Side-chain swaps in a minibinder against a carrier domain-containing protein

The target was a carrier domain-containing protein from Nitrosomonadales.

Target sequence: MTSFDYIRQVLIDKYEIEADVITSEATFENLGLDSLTMVELMFDVSEKYGIEIPTDRLDFKTLGEVVVLIDDMLNAQNI

Starting binder: SGKTPEEQVADIAEEHAVLAEMLAYLLDQARRGDASEEIRAEAQEAHRRLMAAQKDLERVEAPPEIKERLFQTAVGLLRTYREIRRILQ

All structures and outcomes were computed, and none was confirmed by experiment.

The first variant combined E58->K in binder helix 2 with L78->I in helix 3. E58 had rested against target D34, and L78 against target L36, E40 and F43. The variant was predicted to perform on a par with the starting design, which remained the current lead. I78 kept those contacts, suggesting that a similar hydrophobe sufficed. K58 only grazed target D34, and binder K55 lost its salt bridge there.

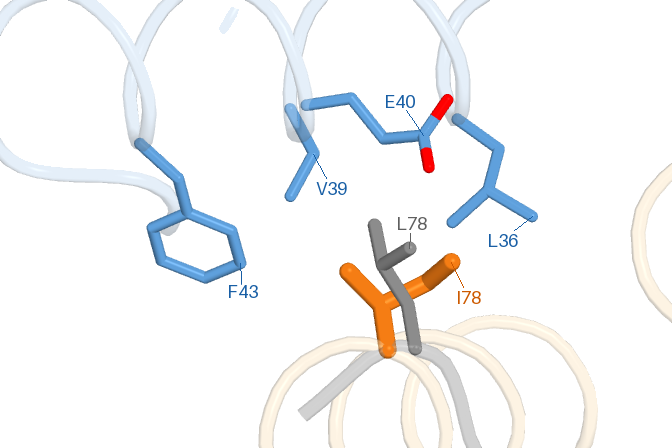
L78->I beside target L36, V39, E40 and F43, with the old side chain gray, the new one orange and target residues blue. Here and below, any dashes link polar atoms that lie close in one sampled model; some don't hold up in repeat predictions, and the text doesn't count them.

Next, L78->F was paired with Q54->S, at a helix 2 position touching target L36. These swaps were expected to leave affinity intact. S54 kept that contact and hydrogen-bonded to target D34, while F78 also reached target V39. Binder R82 lost its salt bridge to target D44, perhaps offsetting the gains.

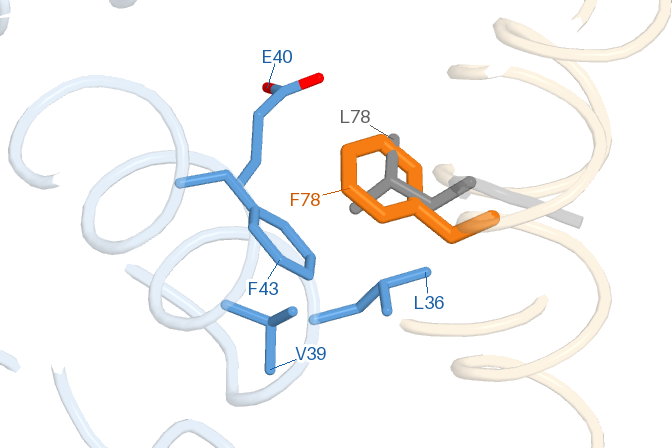
L78->F with target L36, V39, E40 and F43.

E58->G and L78->E removed the side chain touching target D34 and put an acid against target L36, E40 and F43. The change seemed to hurt predicted binding, and no reliable complex emerged. A carboxylate would plausibly be unwelcome among hydrophobic residues and beside another acid.

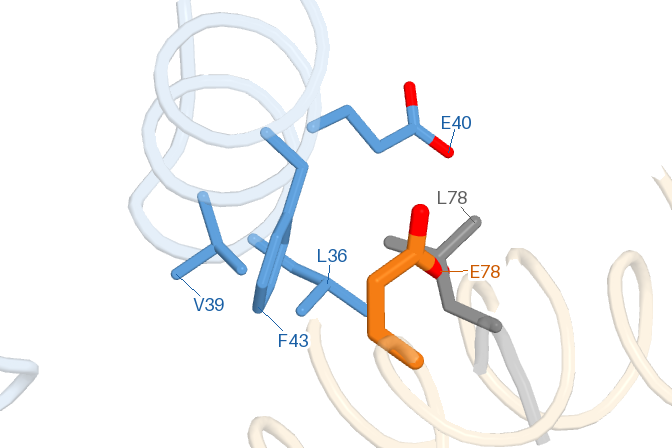
L78->E with target L36, V39, E40 and F43.

K55->R altered the helix 2 residue salt-bridged to target D34, while L78->H changed the leucine facing target F43. This was modelled as a strongly affinity-reducing change, with the binder's placement uncertain. Since arginine preserves the charge, the polar histidine was the likelier cause.

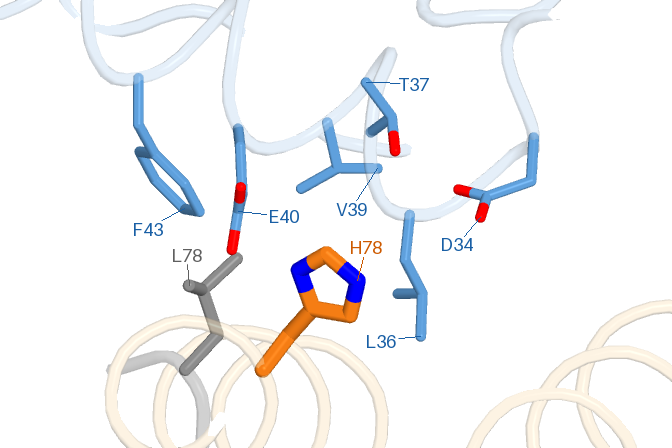
L78->H with target D34, L36, T37, V39, E40 and F43.

L78->D and R79->F replaced helix 3 neighbours that both touched target F43. Predicted affinity probably sank below the current lead's, and no dependable pose was found. An acid at 78 again seemed a poor match, although the phenylalanine's share was unknown.

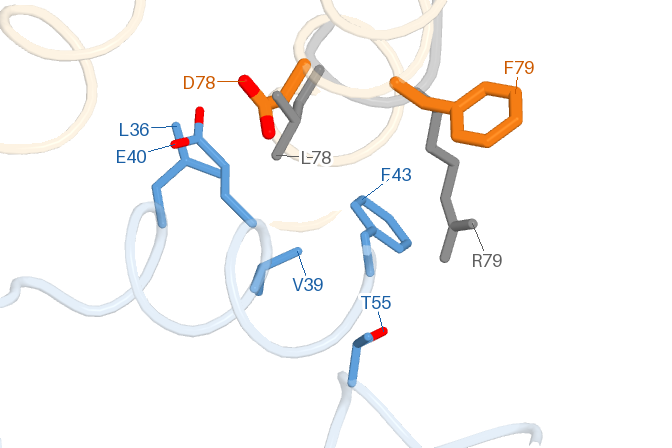
L78->D and R79->F with target L36, V39, E40, F43 and T55.

E58->K, at the target D34 contact, was then combined with F71->Q, at a helix 3 ring lying against target S35, L36 and V39. This form was computed to perform worse than the current lead. Q71 hydrogen-bonded to target S35 but gave up the ring's packing, and K58 merely brushed target G32. Binder M51 lost target T37, and binder K55 its salt bridge. Because K58 had been tolerated earlier, lost hydrophobic contact at 71 was the likelier explanation.

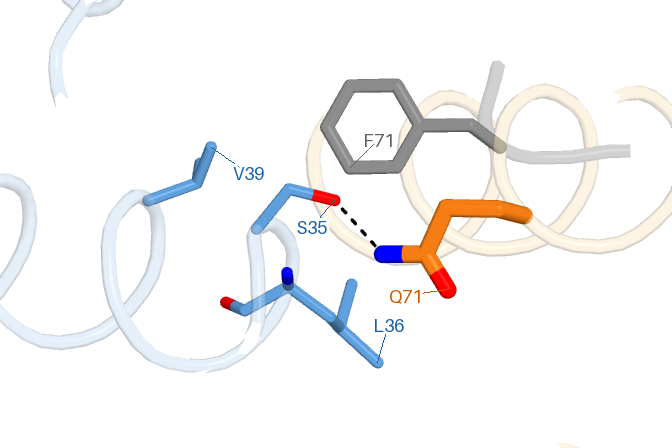
F71->Q with target S35, L36 and V39.

A74->F and L78->F placed rings at helix 3 positions that both touched target L36. The pair was expected to lower affinity and yielded no trustworthy pose. F78 had been accommodated before, so crowding at 74, or between the rings, was plausible.

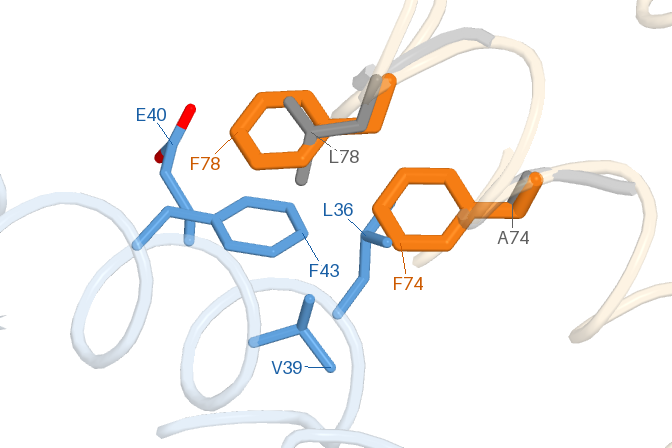
L78->F and A74->F laid onto the earlier design's pose, with target L36, V39, E40 and F43.

E58->D shortened the acid touching target D34, and R79->M removed a charge beside target F43. The change seemed to do nothing to predicted binding. M79 still lay against target F43, suggesting that this contact needed no charge. D58 sat near the like-charged target D34, while binder R85 gained a salt bridge to target D44 but approached the positive target K14.

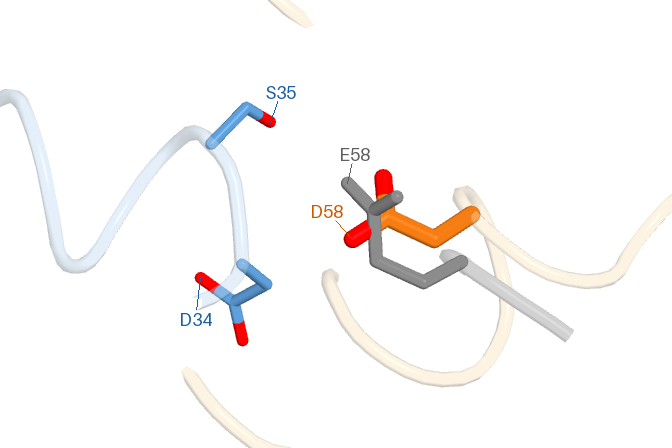
E58->D with target D34 and S35.

K55->L replaced the salt-bridge partner of target D34, and F71->M the ring against target S35, L36 and V39. The variant was affinity-neutral in the prediction. L55 scarcely reached target D34, while M71 held target S35 and L36 without V39. The salt bridge appeared dispensable, and a flexible hydrophobe adequate at 71.

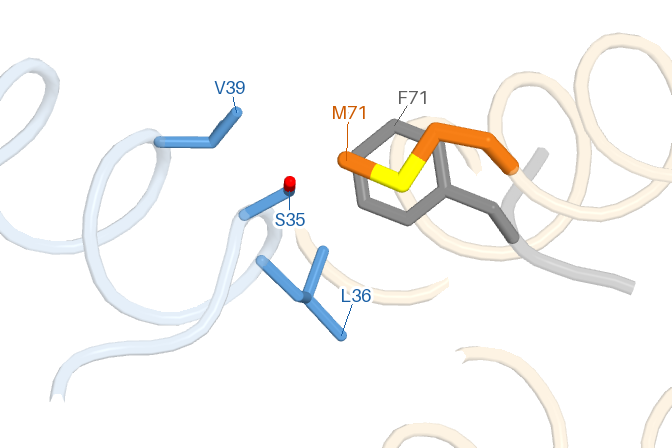
F71->M with target S35, L36 and V39.

E58->D, beside target D34, was next joined by V75->I, at a helix 3 residue touching target V39. Predicted affinity probably rose, and this variant became the current lead. D58 hydrogen-bonded to the side chain and backbone of target S35 despite the nearby acid, I75 stayed against target V39, and binder K55 lost its salt bridge. The new bonds and a fuller hydrophobic fit may have worked together, since D58 had brought no gain alongside M79.

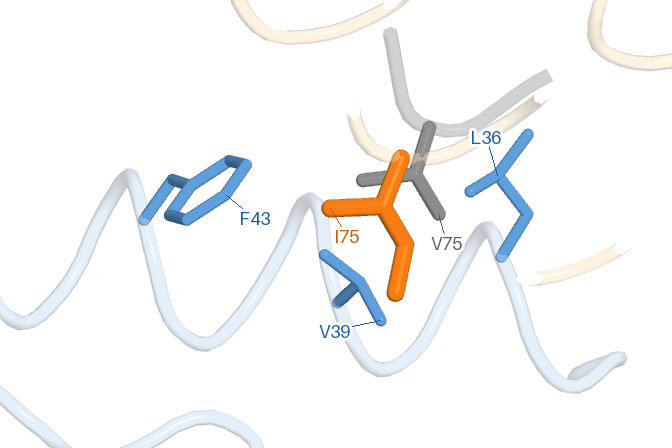
V75->I with target L36, V39 and F43.

On that background, H47->Y replaced a helix 2 residue hydrogen-bonded to target E40, and I75->L altered the contact with target V39. This form was predicted to perform far worse than the current lead, with no reliable pose. The larger ring may have disrupted the hydrogen bond, or leucine may have fitted poorly; the effects could not be separated.

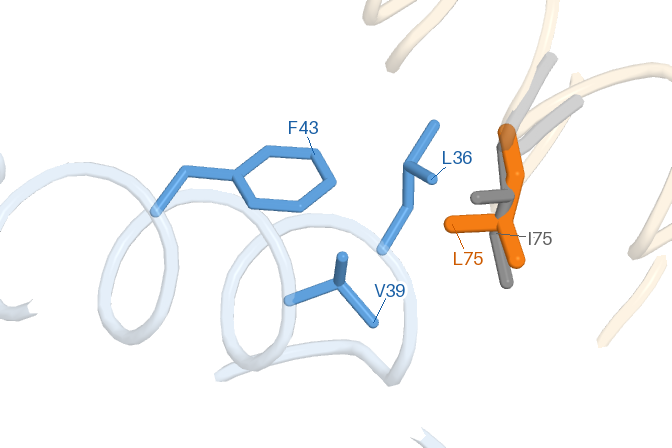
I75->L with target L36, V39 and F43.

K55->L and L78->N changed a lysine now only grazing target D34 and a leucine touching target L36, V39, E40 and F43. They were expected to lower affinity sharply, and the binder could not be placed with confidence. L55 had been tolerated earlier, which pointed to the small, polar asparagine.

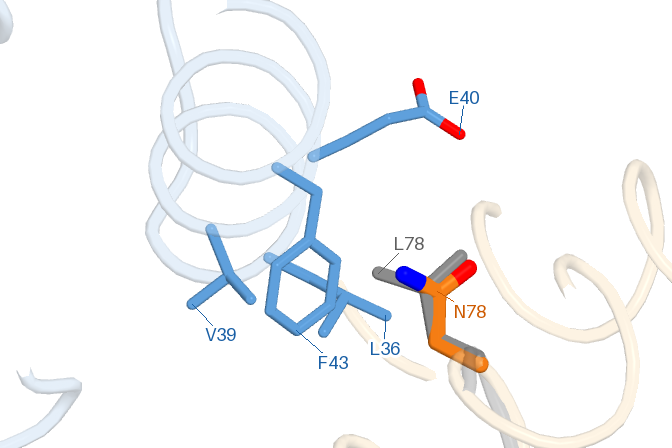
L78->N laid onto the earlier design's pose, with target L36, V39, E40 and F43.

M51->E, at a helix 2 residue against target L36 and T37, was combined with L78->M, at the leucine spanning target L36 to F43. The change seemed to hurt modelled binding. E51 lost its packing and sat near target E40, M78 kept the leucine's contacts except target V39, and binder F71 lost target L36. Charge repulsion and reduced hydrophobic cover probably contributed.

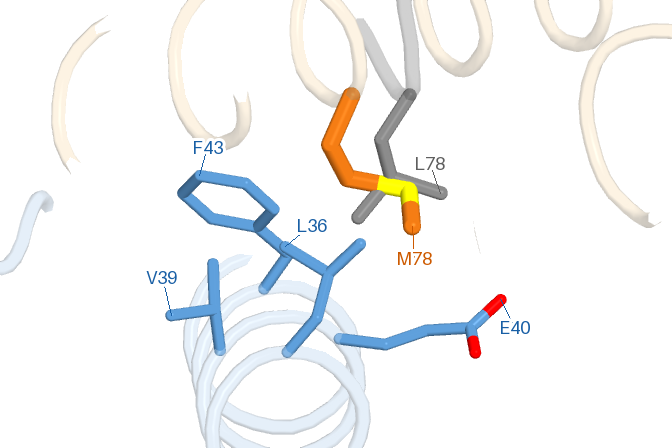
L78->M with target L36, V39, E40 and F43.

I75->Y enlarged the residue on target V39, and R82->Y replaced a helix 3 arginine that touched target F43, salt-bridged to target D44 and E47, and lay near target K14. The pair was computed to be affinity-neutral. Y75 extended to target F43 and hydrogen-bonded to target T55. Y82 hydrogen-bonded to target K14 and D44, and binder R85 took up a salt bridge to target E47. These gains may have been cancelled by losing the arginine's bridges, the D58 bonds to target S35 and the F71 contact with target V39.

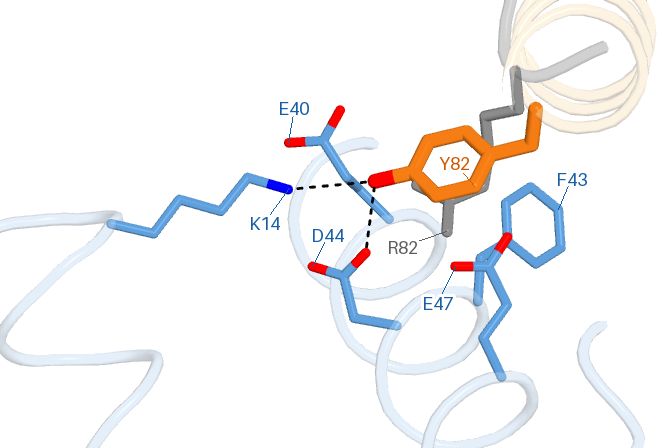
R82->Y with target K14, E40, F43, D44 and E47.

Q54->G removed a side chain that hydrogen-bonded to target S35 and touched target L36, while T73->I changed a helix 3 residue with no steady target contact. Predicted affinity probably rose far above the current lead's, and this variant took its place. G54 only skimmed target D34 and L36, and I73 made no lasting contact. Binder K55 regained its salt bridge and D58 settled against target D34 and S35, although L78 lost target L36 and V39. Removing bulk may have let helix 2 sit closer, but an indirect effect of I73 could not be excluded.

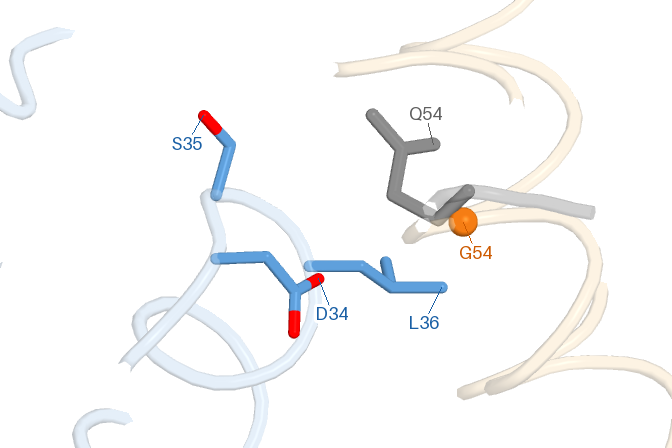
Q54->G with target D34, S35 and L36.

From there, D58->M replaced the aspartate bonded to target S35, and L78->A truncated the leucine against target E40 and F43. This form was predicted to perform far worse than the current lead, and its pose was unresolved. Losing the hydrogen bonds, the hydrophobic bulk or both could account for this.

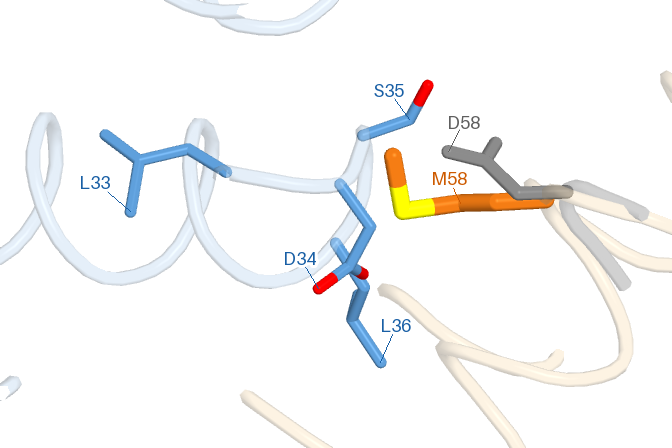
D58->M laid onto the earlier design's pose, with target L33, D34, S35 and L36.

G54->Y and A74->L enlarged a glycine skimming target D34 and L36 and an alanine touching target L36. The swaps were expected to lower affinity greatly. Y54 lay against both target residues, but L74 made no steady contact, binder L50 lost target L36, and binder D58 drew away from target D34. The added bulk probably pushed the surfaces apart.

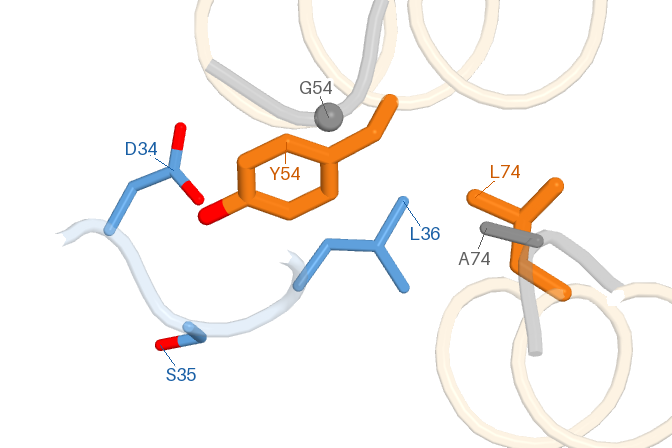
G54->Y and A74->L with target D34, S35 and L36.

The best design carried Q54->G, E58->D, T73->I and V75->I. It was predicted to bind far better than the starting design, with a confidently modelled interface.

Final binder: SGKTPEEQVADIAEEHAVLAEMLAYLLDQARRGDASEEIRAEAQEAHRRLMAAGKDLDRVEAPPEIKERLFQIAIGLLRTYREIRRILQ

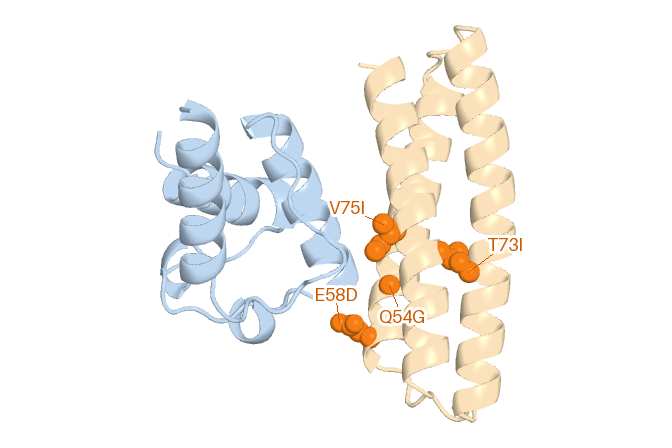
The final complex, with the target pale blue, the binder pale orange and side chains differing from the start shown as orange spheres.

Overall, the predictions favored hydrophobic cover of target L36, V39 and F43 by binder positions 50, 51, 71, 75 and 78, with leucine, isoleucine or phenylalanine at 78 and little bulk at 54 and 74. Around this patch, they favored D58 bonded to target S35 and retained H47 at target E40. K55 near target D34 and R82 near target D44 and E47 supplied complementary charge but appeared replaceable. Although every swap was tested in a pair, the predictions argued against polar, charged or very small residues at 78, an acid at 51, glutamine at 71 and large side chains at 74.